Mutants of a minibinder against a ComGF family competence protein

The target was a ComGF family competence protein from Limosilactobacillus.

Target sequence, possibly a single domain: MNLESTITWHLFLRELESVNHRFELMEVRDNWLLLYSQTTDQKYELRENHALYLTCQNKGGYMPLLDNIKNHECSFKQLDSQRVLIKVTRKDGEKASAIVKFYSPK

Starting minibinder: MSEEVMNQLKETVFYLIRNLAKTPPDVKDPELKEVRSSALKGLEMAQVALRKGGLSPEDYEEFMKFASENDPEAAEVLEKGWEIGKNN

Computed backbone of the complex, before any changes:
């Protein structure tokens, strides 16, 4: 793991757990997540296409959170109602994994 | 190393230490052990880079205090990274 990868991985995780979104976990699929933001009252999809990115279900858009992702080698595993194990592989083959804890429903 | 990168690495150290609470040292699930190991490796690497980038002994002591209060293994890893960064 190199320095840039460590920083960008940390920033990705912080964004997902950020009070600016207050994301709740709605659904975990094979390679994407459905999230609800308490701050915008909108649903977002965290998806992969050479990057992990957010898109709003109703409004669209493209907000990249983590670049240089190897397609088909990201995985999301639900651990409980609020926690997801996220695994990624970068295009250079470097792997990272972490647990993200989302907010509880209101 | 820029001041902004130094600050991002310092924040990364605090985040990784807090994140270890999600995978306590007695966790048995192999996948969760892997998550913990990844976080500890990230801590070591960040500390090496911080020392090479000029992290003050005062900031090092702040990290050691925080790590010791939250996860003793994190403190061990930070000390290892400090010694590695000292040598190159």
């Amino acid at each position: 793991m190199n320095l840039e990868s460590t920083i960008t991985w940390h920033l990705f995780l912080r964004e997902l757990e950020s009070v600016n979104h207050r994301f709740e976990l709605m659904e975990v699929r094979d390679n994407w997540l459905l999230l609800y933001s308490q701050t915008t009252d909108q649903k977002y999809e965290l998806r992969e296409n050479h990057a992990l990115y957010l898109t709003c279900q109703n409004k669209g858009g493209y907000m990249p959170l983590l670049d240089n992702i190897k397609n088909h080698e990201c995985s999301f595993k639900q651990l409980d109602s609020q926690r997801v194990l996220i695994k990624v592989t970068r295009k250079d083959g470097e792997k990272a994994s972490a647990i993200v804890k989302f907010y509880s429903p209101k | 190393m820029s001041e902004e990168v130094m600050n991002q690495l310092k924040e990364t150290v605090f985040y990784l230490i807090r994140n270890l609470a999600k995978t306590p040292p007695d966790v048995k699930d192999p996948e969760l052990k892997e998550v913990r190991s990844s976080a500890l490796k990230g801590l070591e690497m960040a500390q090496v880079a911080l020392r090479k980038g000029g992290l003050s002994p005062e900031d090092y002591e702040e990290f050691m205090k925080f790590a010791s209060e939250n996860d003793p293994e994190a403190a061990e890893v930070l000390e290892k990274g400090w010694e590695i960064g000292k040598n190159n």

All structures and effects on binding reported here were computed, not measured.

The first mutant changed binder Asn19 to Trp, at a site in helix 1 that only grazed target Ile99. Predicted binding was greatly reduced. The complex could not be modelled with confidence, so there were no contacts to interpret, though the indole ring may have been too large to fit.

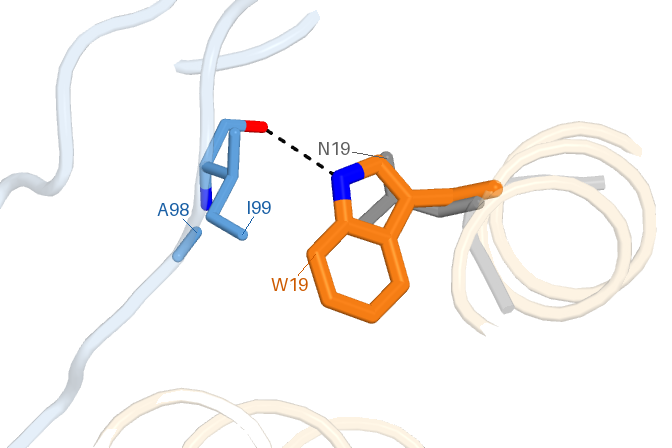
Binder Asn19 to Trp, with the old side chain in gray, the new one in orange, and target Ala98 and Ile99 in blue. Here and below, any dashes link polar atoms that lie close in one sampled model; the description keeps to bonds found in a majority of the models.

Binder Lys22 to Asn replaced a helix 1 residue that formed a salt bridge with target Glu17, lay against target Ile99 and hydrogen bonded to its backbone. Predicted binding was essentially unchanged, and the starting design was retained. Asn kept only the packing, suggesting that the lysine's polar contacts brought little net benefit.

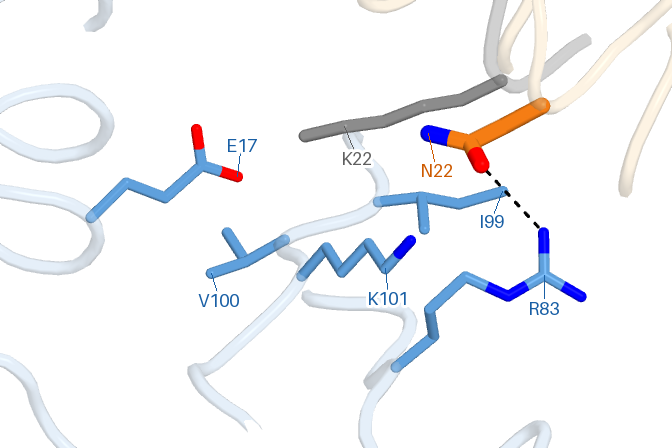
Binder Lys22 to Asn, with target Glu17, Arg83, Ile99, Val100 and Lys101.

In helix 2, binder Gly42 to Gln added a side chain where there had been only faint contact with target Thr6. This mutant was predicted to bind far better and became the best design so far. Gln42 rested against target Met1, and binder Met45 gained contact with target Thr6, although binder Val35 lost target Ser97. Glutamine probably filled empty space at the interface, and may also have steadied the helix, which glycine tends to loosen.

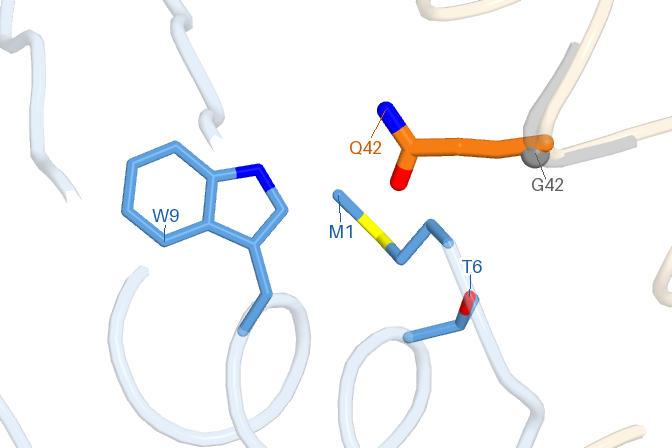
Binder Gly42 to Gln, with target Met1, Thr6 and Trp9.

Binder Glu31 to Asp shortened a helix 2 residue that made salt bridges with target Lys77 and Lys87 and packed against target Leu85 and Lys87. The result was a much poorer predicted binder and was set aside. Both bridges survived, but the packing against Lys87 did not. Despite some gains in helix 2, binder Tyr15 lost target Arg14 and Glu17, and binder Lys22 lost its backbone bond to target Ile99. The shorter acid may have shifted the binder at the expense of helix 1.

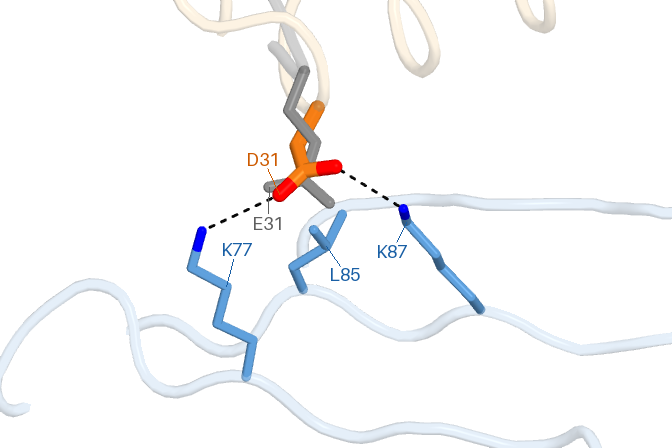
Binder Glu31 to Asp, with target Lys77, Leu85 and Lys87.

The next mutant combined binder Leu9 to Phe and Asn19 to His in helix 1. Leu9 had packed against target Leu3 and Ile7, while Asn19 had brushed target Glu17 and Ile99. Predicted binding was sharply reduced. Phe9 kept both partners, and His19 met target Ala98 and hydrogen bonded to the Ile99 backbone, so the contacts did not explain the loss. Either ring might have fitted poorly.

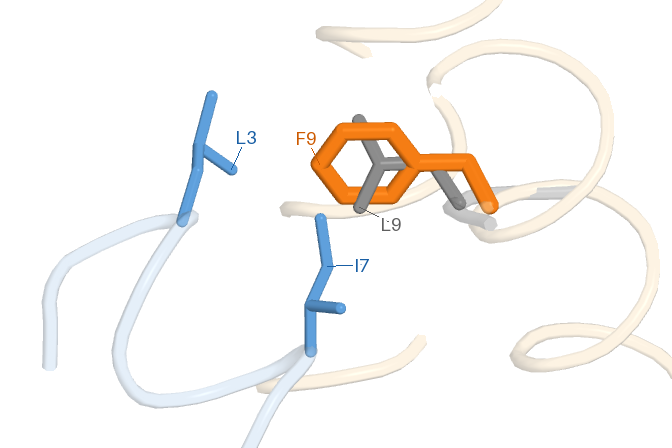
Binder Leu9 to Phe, with target Leu3 and Ile7.

Binder Lys22 to Glu was then paired with Glu31 to Asp. Lys22 had engaged target Glu17 and Ile99, and Glu31 had engaged target Lys77, Leu85 and Lys87. Predicted binding improved, and both mutations were carried forward. Glu22 formed a new salt bridge with target Arg83, Asp31 held both target lysines, and binder Glu11 picked up target His10. Since Asp31 alone had been harmful, Glu22 probably drove the gain through its new charge pairing, though it was not tested with Glu31 in place.

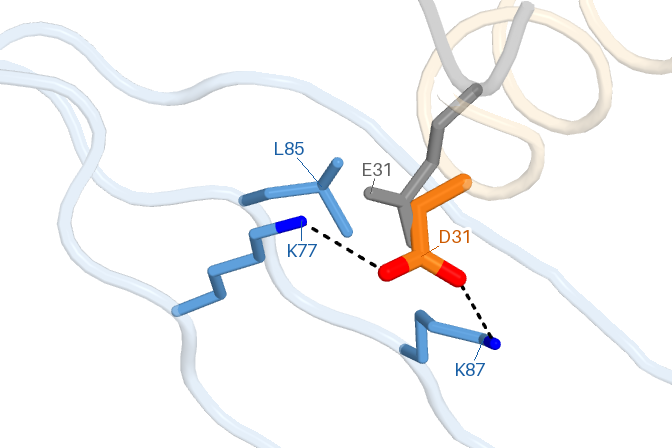
Binder Glu31 to Asp, shown beside target Lys77, Leu85 and Lys87.

Binder Thr23 to Val altered a loop residue in marginal contact with target Ile99. By the model, the mutant was less likely to bind than the best design so far. Val23 remained just as peripheral, while binder Asn19 lost its packing against Ile99 and binder Gln8 lost target Leu11. The threonine hydroxyl may have helped to shape the end of helix 1.

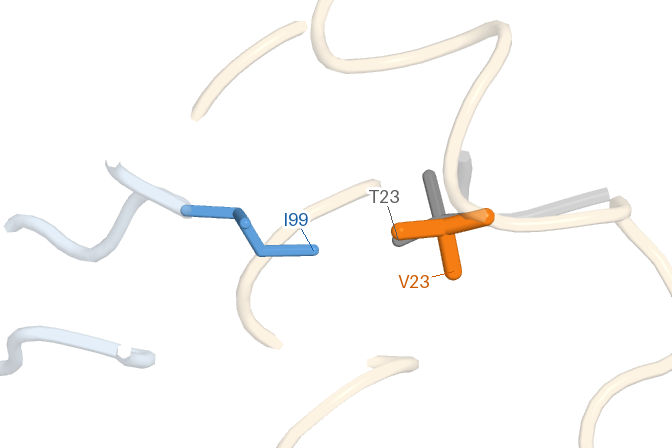
Binder Thr23 to Val, with target Ile99.

Binder Leu32 to Tyr enlarged a helix 2 residue that lightly touched target Leu79, Leu85 and Ile99. It was predicted to bind worse. Tyr32 hydrogen bonded to target Arg83 and leaned on Ile99, but among other rearrangements binder Glu11 lost target His10 and binder Gln8 lost target Leu11. Making room for the ring may have cost more than its contacts returned.

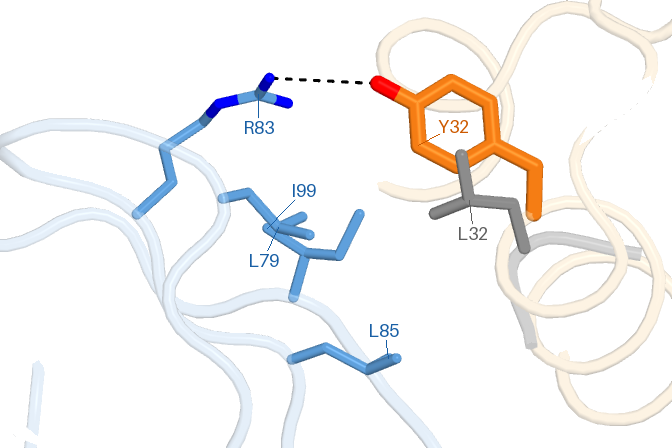
Binder Leu32 to Tyr, with target Leu79, Arg83, Leu85 and Ile99.

Binder Asn19 to Ile replaced an amide that by now both packed against target Ile99 and hydrogen bonded to its backbone. Predicted binding was reduced. Isoleucine preserved the packing but lost the hydrogen bond, plausibly leaving a backbone group of the target strand without a polar partner.

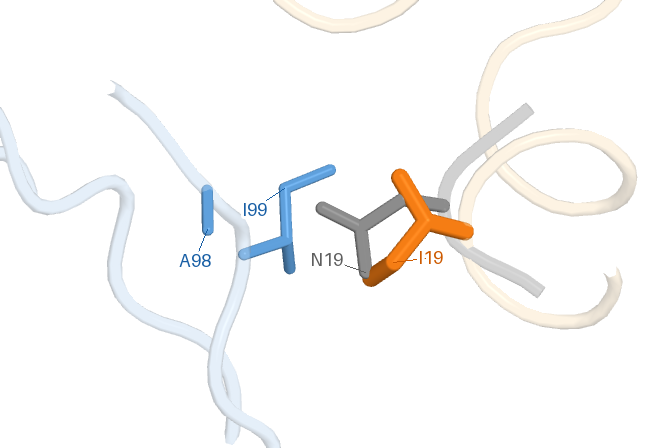
Binder Asn19 to Ile, with target Ala98 and Ile99.

Binder Arg18 to Gln and Glu22 to Ala together neutralized two helix 1 residues that formed salt bridges with target Glu17 and Arg83, respectively. The mutant was far inferior by the score. Neither new residue kept a stable contact with the target, and the packing of binder Asn19 and Val35 also thinned. The missing bridges were the likely cause, though their shares could not be separated.

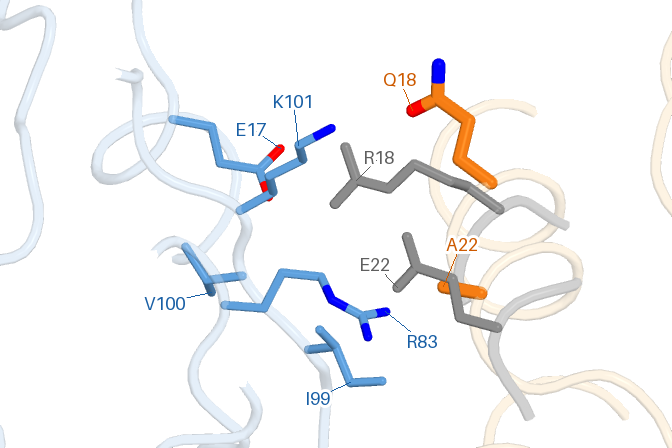
Binder Arg18 to Gln and Glu22 to Ala, with target Glu17, Arg83, Ile99, Val100 and Lys101.

Binder Arg18 to Glu and Glu22 to Lys reversed the same two charges facing target Glu17 and Arg83. This mutant was predicted to bind much worse. Neither side chain settled on a target partner. The binder's net charge was preserved, so the placement of each charge appeared to be what mattered.

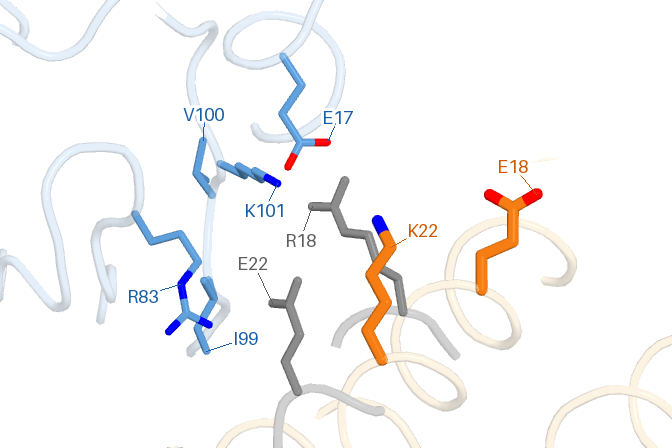
Binder Arg18 to Glu and Glu22 to Lys, with target Glu17, Arg83, Ile99, Val100 and Lys101.

Binder Leu9 to Val was combined with Met45 to Phe. Leu9 had touched target Leu3 and Ile7, and Met45, in helix 2, had lain across target Met1, Asn2, Leu3 and Thr6. The pair made a far poorer predicted binder. Val9 reached only Ile7, and Phe45 made just glancing contacts. Valine was perhaps too short, and the rigid ring less able than methionine to follow the surface, but neither mutation was tested alone.

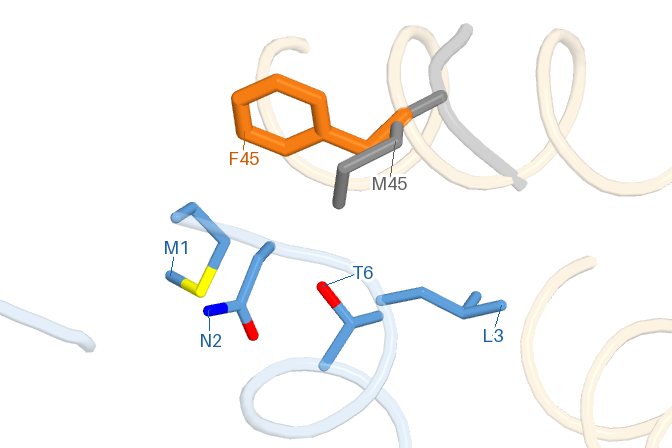
Binder Met45 to Phe, with target Met1, Asn2, Leu3 and Thr6.

Binder Ala46 to Val changed a helix 2 residue with no lasting target contact. Predicted binding improved, making this the best design so far. Val46 itself only skimmed target Thr6, but binder Tyr15 engaged target Glu17 and binder Leu16 met target His10, while binder Gln8 lost its packing and binder Glu11 its hydrogen bond to His10. The benefit may have been indirect, with the larger side chain adjusting how the helices sat on the target.

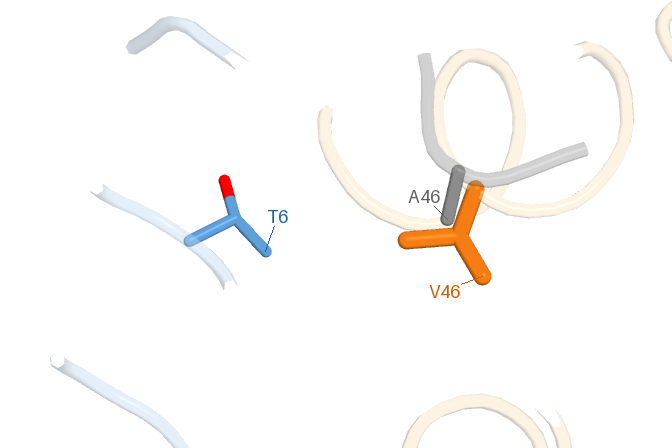
Binder Ala46 to Val, with target Thr6.

Binder Thr12 to Ile and Asn19 to Asp were made together in helix 1. Thr12 had rested on target His10, and Asn19 had packed and hydrogen bonded at target Ile99. Predicted binding stayed about level, and neither mutation was kept. Ile12 touched target Ile7 as well as His10, while Asp19 retained only the backbone bond. Both changes may have been neutral, or their effects may have cancelled.

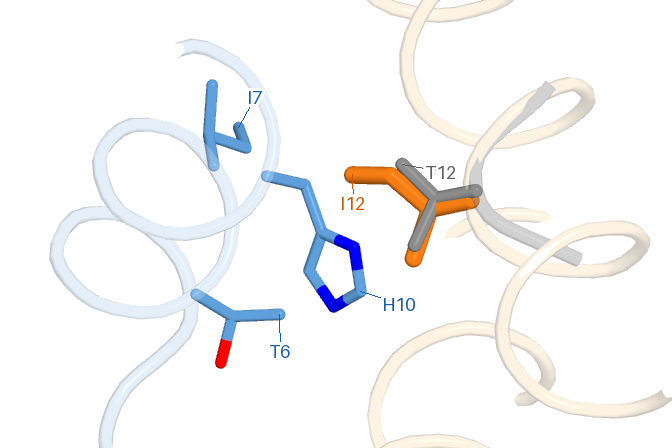
Binder Thr12 to Ile, with target Thr6, Ile7 and His10.

Binder Glu11 to Ala removed the helix 1 acid that paired with target Arg14. By the model, the mutant was about as likely to bind, and it was not adopted. Ala11 hardly reached Arg14, but binder Thr12 and the backbone of binder Gln8 formed hydrogen bonds to that arginine, possibly making up for the bridge.

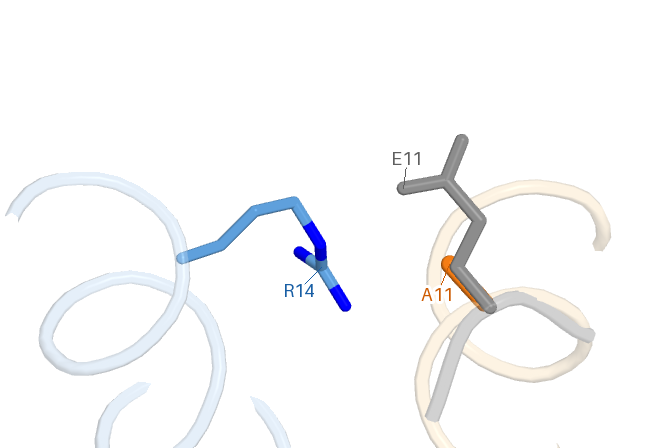
Binder Glu11 to Ala, with target Arg14.

Binder Val35 to Leu lengthened a helix 2 residue seated on target Leu85, Ser97, Ala98 and Ile99. The two designs were comparable by the score, so valine stayed. Leu35 gave up Leu85, which binder Asp31 and Leu32 contacted instead, suggesting that the packing had simply been redistributed.

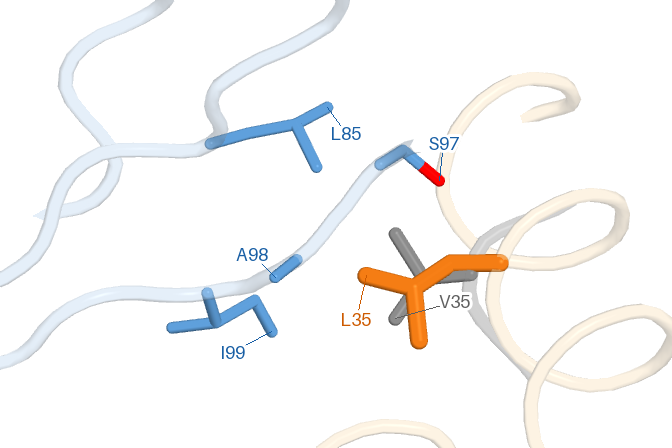
Binder Val35 to Leu, with target Leu85, Ser97, Ala98 and Ile99.

Binder Gln8 to Glu placed a charge on a helix 1 residue that had only slight contact with target Ile7, Leu11 and Arg14. Predicted binding was about the same, and the mutation was not kept. Glu8 lay against Leu11 and its backbone hydrogen bonded to Arg14, while binder Tyr15 lost packing against target Glu17. No new salt bridge formed, which may be why the charge added little.

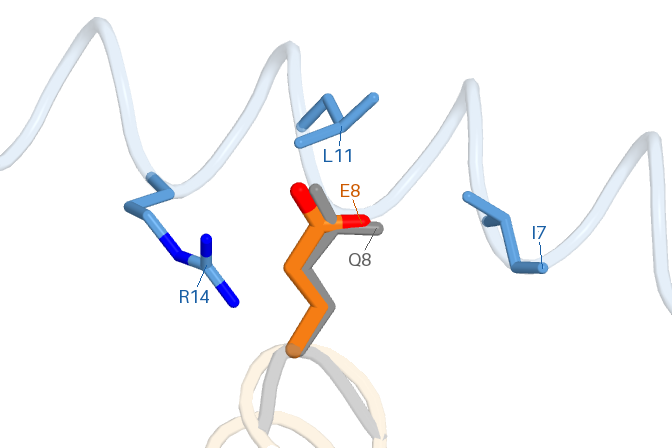
Binder Gln8 to Glu, with target Ile7, Leu11 and Arg14.

The best design overall carried Lys22 to Glu, Glu31 to Asp, Gly42 to Gln and Ala46 to Val. It was predicted to bind far better than the start, with a confidently modelled interface.

Final sequence: MSEEVMNQLKETVFYLIRNLAETPPDVKDPDLKEVRSSALKQLEMVQVALRKGGLSPEDYEEFMKFASENDPEAAEVLEKGWEIGKNN

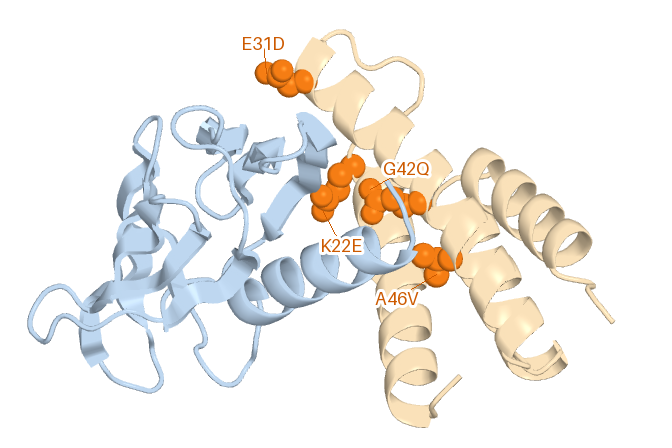
The whole final complex, with the target in pale blue, the binder in pale orange and the side chains that differ from the start as orange spheres.

The predictions favored a binder that covered both the target's N-terminal helix and its strands. Along that helix, binder Gln42, Met45 and Ala49 covered the region from target Met1 to Thr6, with Val46 at the margin, while binder Leu9, Thr12, Tyr15 and Leu16 lined the stretch from target Ile7 to Glu17. Glutamine in place of glycine at binder position 42 gave the largest predicted gain. On the strands, the model favored aliphatic binder residues, Leu at 32 and Val or Leu at 35, and a small polar residue at 19 that could bond to the backbone of target Ile99.

The preferred charges were binder Arg18 opposite target Glu17, binder Glu22 opposite target Arg83, and acids at binder positions 29, 31 and 34 facing target Lys77 and Lys87, with Asp31 accepted only alongside Glu22. Binder positions 8 and 11 tolerated the changes tried. The predictions argued against bulky or nonpolar residues at binder position 19, Val at 23, Tyr at 32, neutralizing or reversing 18 and 22 together, and the pairings of Phe9 with His19 and Val9 with Phe45.